User: My target is a NusG family transcription termination/antitermination protein from Ruminococcus, possibly a single domain of it: MWYALRCSSGEAVDILQLSRRFITKGKIQDIFTFTFDRMKRYQGQWHIENALMFPNYIFLESKDEDINSDELKQCWDFVKAEDVPNTLFKVLPEEERFLRSLCDSSHHLKLSRGYICDGITHIDEGPLRGLECYIRKIDRHKRMARLEVPLHYVNNTMWAGLEIFYKS

My starting nanobody is: QVQLVETGGGLVQAGGSLRLSCATSGFTLGFYDKGWYRQAPGKERELVASILVFGRLYYADSVKGRFTISRDNAKNTISLEMNSLKPDDTAVYYCNIESINSIRDTNWGQGTQVTVSS

How does it sit?

Advisor: Structures and outcomes here are all predictions, with no measured affinities behind them. Numbering is sequential along each chain, not an antibody scheme.

CDR3 lies between the target helix bearing V13 and R20 and the stretch from D30 to T35, also reaching target S106 and H107. CDR2 meets the same helix, while CDR1 reaches target N50 through L52. This design is our first baseline.

User: What does N101H do in the first round?

Advisor: In CDR3, N101 hydrogen-bonds to target T35 and the backbone of S106 and H107. With histidine, the design is far less likely to bind, by the model. No reliable pose emerges, perhaps because a ring cannot fit where the compact amide does.

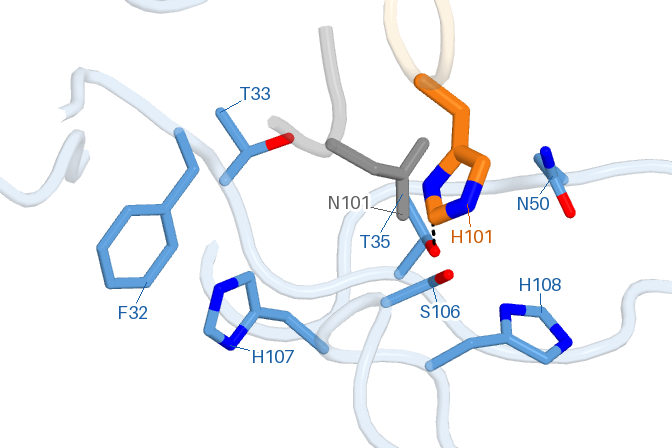
N101H near target T35, S106 and H107, with the old side chain gray, the new one orange and target residues blue. Throughout, dashed lines are the polar contacts of just the one model drawn; the text follows the consensus of the predictions, so the two can differ.

User: And D105N?

Advisor: D105, also in CDR3, hydrogen-bonds to target S106. The mutation is predicted to be harmless but no improvement, so the baseline stays. Asparagine keeps the bond, suggesting the charge is dispensable.

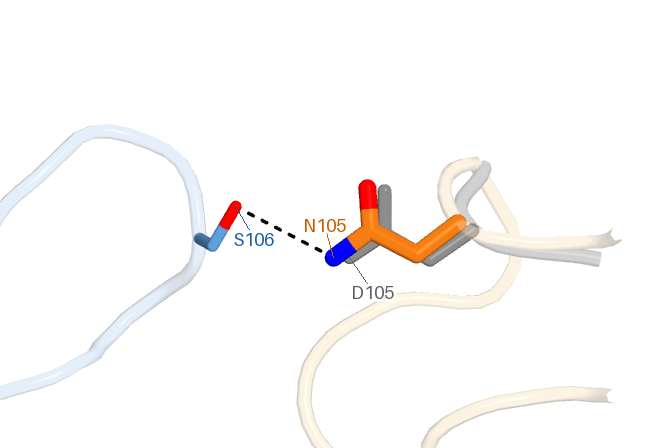
D105N beside target S106.

User: What about E98Y?

Advisor: CDR3's E98 rests against target R20 in a salt bridge. The variant is inferior by the score. Tyrosine only grazes R20, and although binder Y58 gains contact with target L18, binder L29 loses its backbone bond to N50. Losing the charge pair is the likely cost.

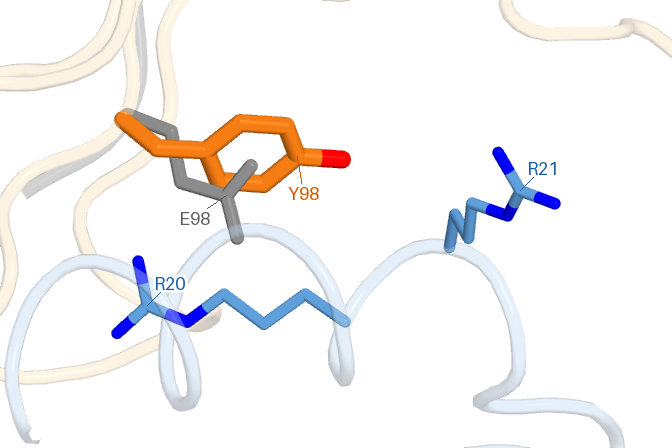
E98Y with target R20 and R21.

User: How does R56G fare?

Advisor: R56 in CDR2 forms a salt bridge with target D14. Glycine is predicted to be very harmful, leaving no trustworthy placement. It removes the charge and may also loosen the loop.

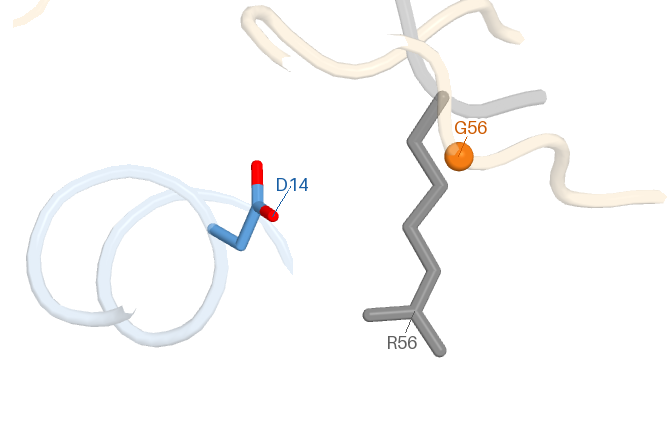
R56G beside target D14.

User: What happens with I100L?

Advisor: CDR3's I100 nestles against target V13, L16, Q17 and T33. Its backbone hydrogen-bonds to R20 and to the backbone of T33. Leucine makes binding much less likely, by the model, and the pose becomes uncertain. Both residues are hydrophobic and equal in size, so the position of the branch probably matters.

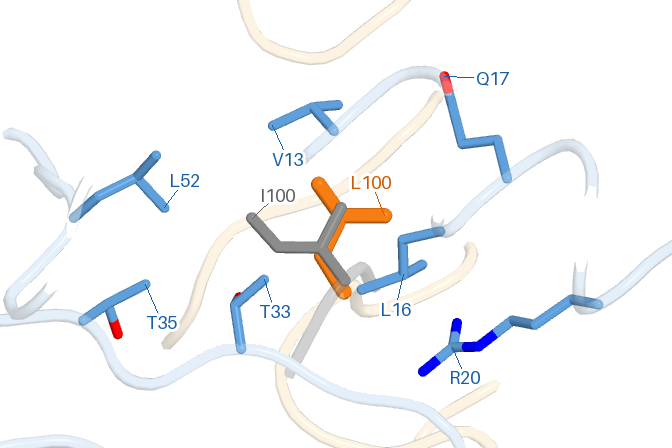
I100L among target V13, L16, Q17 and T33.

User: And I103K?

Advisor: I103 in CDR3 lies against target R20 and D30, bonding to D30 through its backbone. Lysine is far inferior by the score and yields no dependable complex. It could in principle pair with D30, but plausibly sacrifices packing and is repelled by R20.

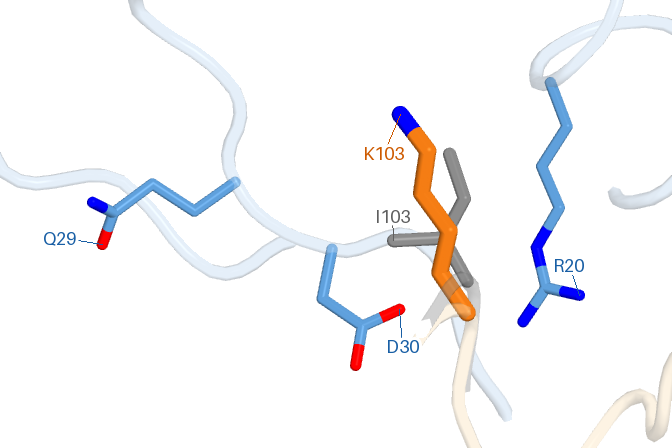
I103K with target R20, Q29 and D30.

User: What does V53L change?

Advisor: V53 in CDR2 touches target V13 and Q17, with a backbone hydrogen bond to Q17. The mutation is predicted to be strongly harmful. The model cannot place the binder convincingly, perhaps because the longer side chain crowds the helix.

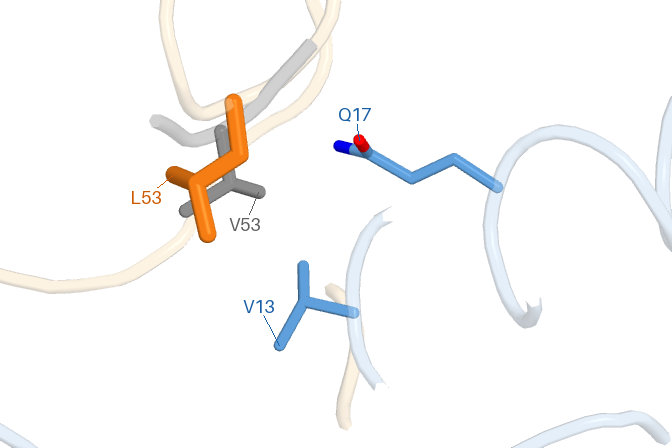
V53L facing target V13 and Q17.

User: What about E98P?

Advisor: This again replaces the salt-bridge partner of target R20. By the model, the variant is much less likely to bind. It has no convincing pose: proline, like tyrosine, lacks the charge, and may also distort CDR3.

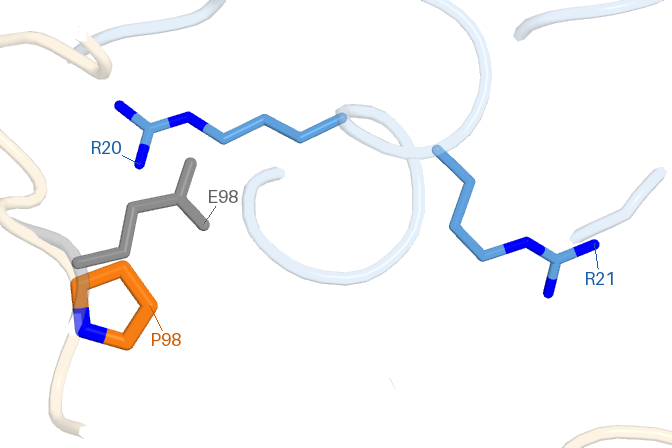
E98P near target R20 and R21.

User: And N101Y?

Advisor: N101 links target T35 with S106 and H107. By the score, tyrosine is greatly inferior. As with histidine, no reliable arrangement appears, consistent with a polar site too cramped for rings.

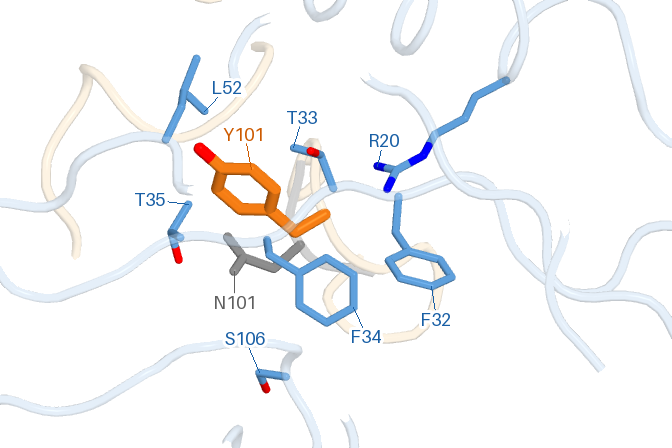
N101Y laid onto the baseline's pose, near target F32, T35 and S106.

User: How does I100D do?

Advisor: The isoleucine sits among target V13, L16, Q17 and T33. Aspartate is predicted to be severely harmful, and the docking is unresolved. Burying a charge beside valine and leucine is probably costly.

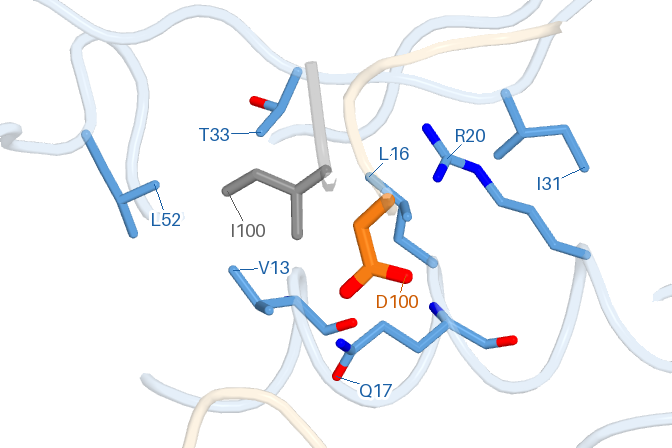
I100D laid onto the baseline's pose, among target V13, L16 and T33.

User: What about S102G?

Advisor: S102 in CDR3 hydrogen-bonds to target D30. Glycine leaves the design far less likely to bind, by the model, with no settled pose. The missing hydroxyl and a floppier backbone could both contribute.

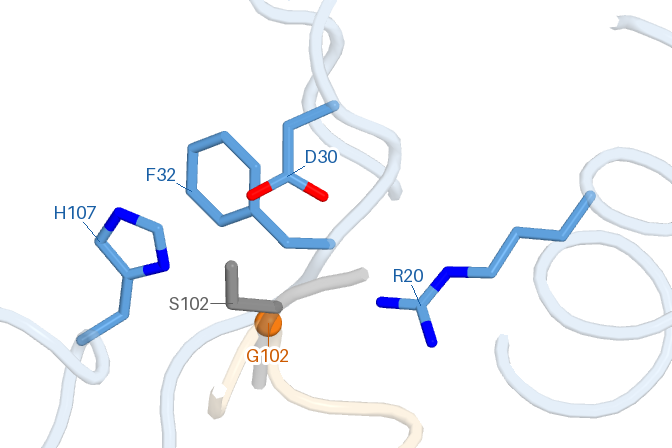
S102G laid onto the baseline's pose, near target D30 and F32.

User: What does L29S do?

Advisor: L29 in CDR1 contacts target N50 through a backbone hydrogen bond. The mutation is predicted to be helpful and becomes the baseline. Serine keeps that bond and touches target E49, while binder S50 gains a hydrogen bond to target R21. A small residue may suit this polar edge better than an underused leucine.

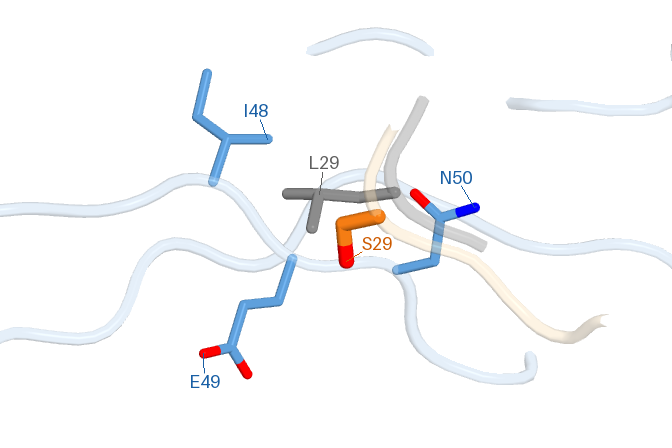
L29S beside target I48, E49 and N50.

User: And I100M on that baseline?

Advisor: Here I100 touches target V13, L16 and T33, with backbone bonds to R20 and T33. Methionine is far inferior by the score. It keeps both bonds but trades packing on T33 for Q17, and binder S29 loses its bond to target N50. Such modest shifts hardly explain the drop, though methionine, like leucine and aspartate, lacks isoleucine's branch next to the backbone.

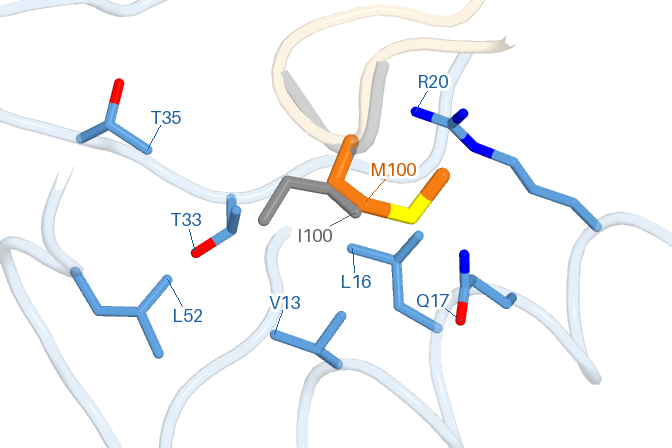
I100M among target V13, L16, Q17 and T33.

User: How about F31L?

Advisor: F31 in CDR1 covers target T35, N50, A51 and L52. Leucine is predicted to be harmful. It no longer reaches T35, though binder I100 now does. Binder S29 loses its bond to target N50, and binder N101 its packing on S106. The broad ring seems to span this patch better.

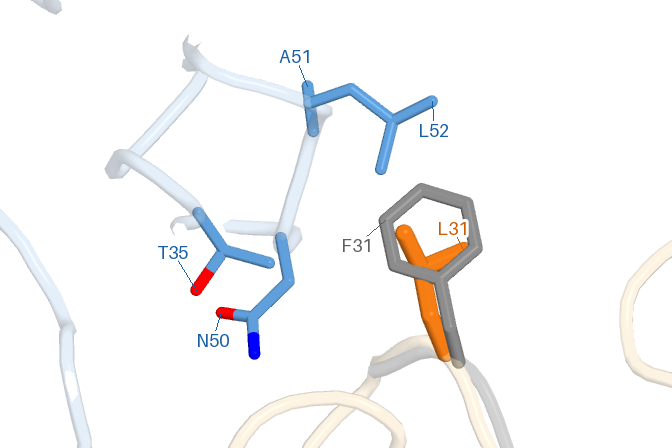
F31L against target T35, N50, A51 and L52.

User: What happens with D33M?

Advisor: In the baseline, CDR1's D33 touches target Q17 and forms a salt bridge with R21. The variant is more likely to bind, by the model, so L29S/D33M is the new baseline. Methionine lies against Q17 and R20, while the salt bridge and binder S50's bond to R21 disappear. Packing along those long side chains may be worth more than the charge pair.

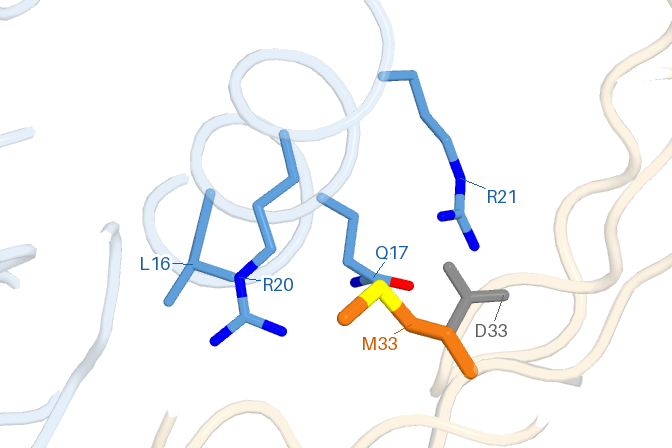
D33M near target Q17, R20 and R21.

User: And I100V?

Advisor: I100 now touches target L16 and T33, retaining its backbone bonds to R20 and T33. Valine is superior by the score and joins the baseline. It touches V13, L16 and T33, keeping only the T33 bond. Target Q17 switches partners from binder L52 and V53 to L47 and S50, and binder L52 meets target D14. Valine shares isoleucine's branch point, and its smaller size may let the binder resettle.

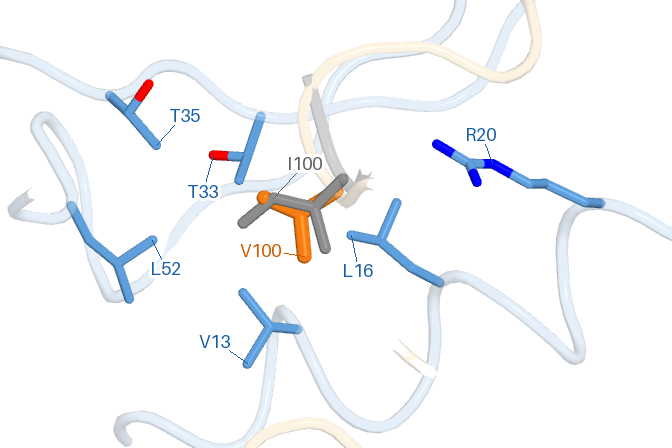
I100V among target V13, L16 and T33.

User: What does S29G do?

Advisor: S29 bonds through its backbone to target N50. Glycine is about level by the score, so the baseline keeps serine. No persistent target contact remains there, which suggests the earlier gain came more from removing leucine than from adding a hydroxyl.

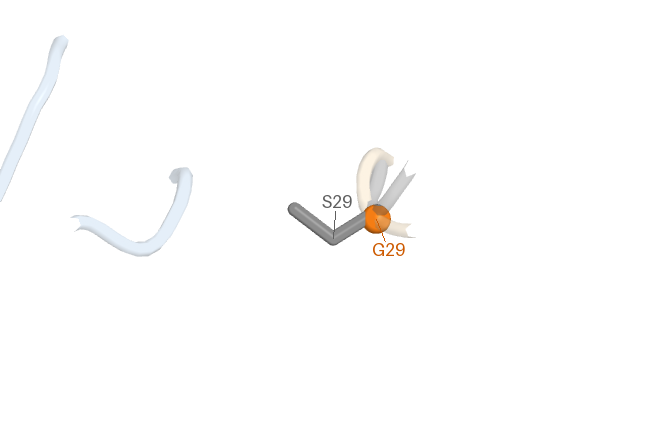
S29G, with no target residue close enough to be drawn.

User: And F54T?

Advisor: F54 in CDR2 rests on target V13. With threonine, binding is less likely, by the model. It instead touches D14 and hydrogen-bonds to it through both side chain and backbone. Binder Y58, V100 and N101 gain contacts with target R21, R20 and T35 respectively, but target Q17 loses contacts with binder L47, S50 and E98. The new bonds apparently cannot replace the aromatic packing and the hold on Q17.

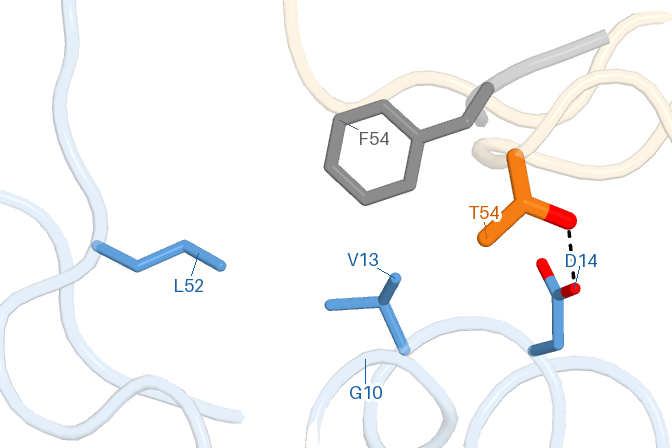
F54T near target G10, V13 and D14.

User: Which design is best overall?

Advisor: L29S/D33M/I100V is far superior to the start by the score, and its interface is predicted with confidence: QVQLVETGGGLVQAGGSLRLSCATSGFTSGFYMKGWYRQAPGKERELVASILVFGRLYYADSVKGRFTISRDNAKNTISLEMNSLKPDDTAVYYCNIESVNSIRDTNWGQGTQVTVSS

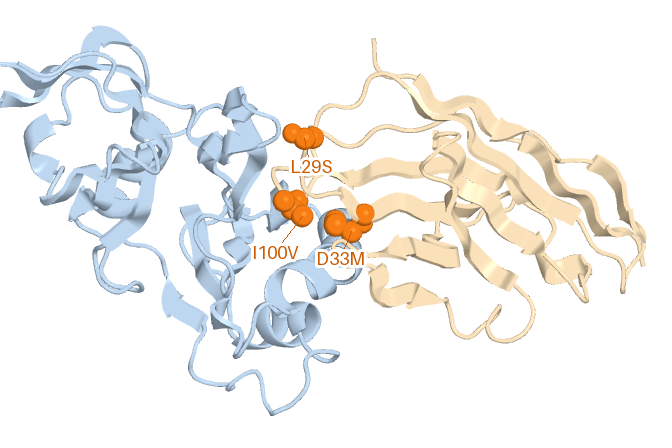
The final complex, with the target pale blue, the binder pale orange and the side chains that differ from the start as orange spheres.

User: What does this target want from a binder?

Advisor: The predictions favor an interface centered on CDR3. Binder position 100 wants a hydrophobic side chain branched next to the backbone, preferably valine, against target V13, L16 and T33. Around it, they favor acidic E98 for target R20, compact polar N101 for T35, the S102 hydroxyl for D30, and hydrophobic I103 against R20. Binder R104 pairs with target D30 and E61, though no round tests it.

Elsewhere, they favor aromatic rings at binder positions 31 and 54, valine at 53, methionine over aspartate at 33, and a small residue at 29. Position 105 accepts aspartate or asparagine. R56 seems worth keeping, although its salt bridge is absent from the final model.

They disfavor rings at 101, leucine or methionine at 100, extra length at 53, charge at 100 or 103, loss of the acid at 98, and glycine at 56 or 102.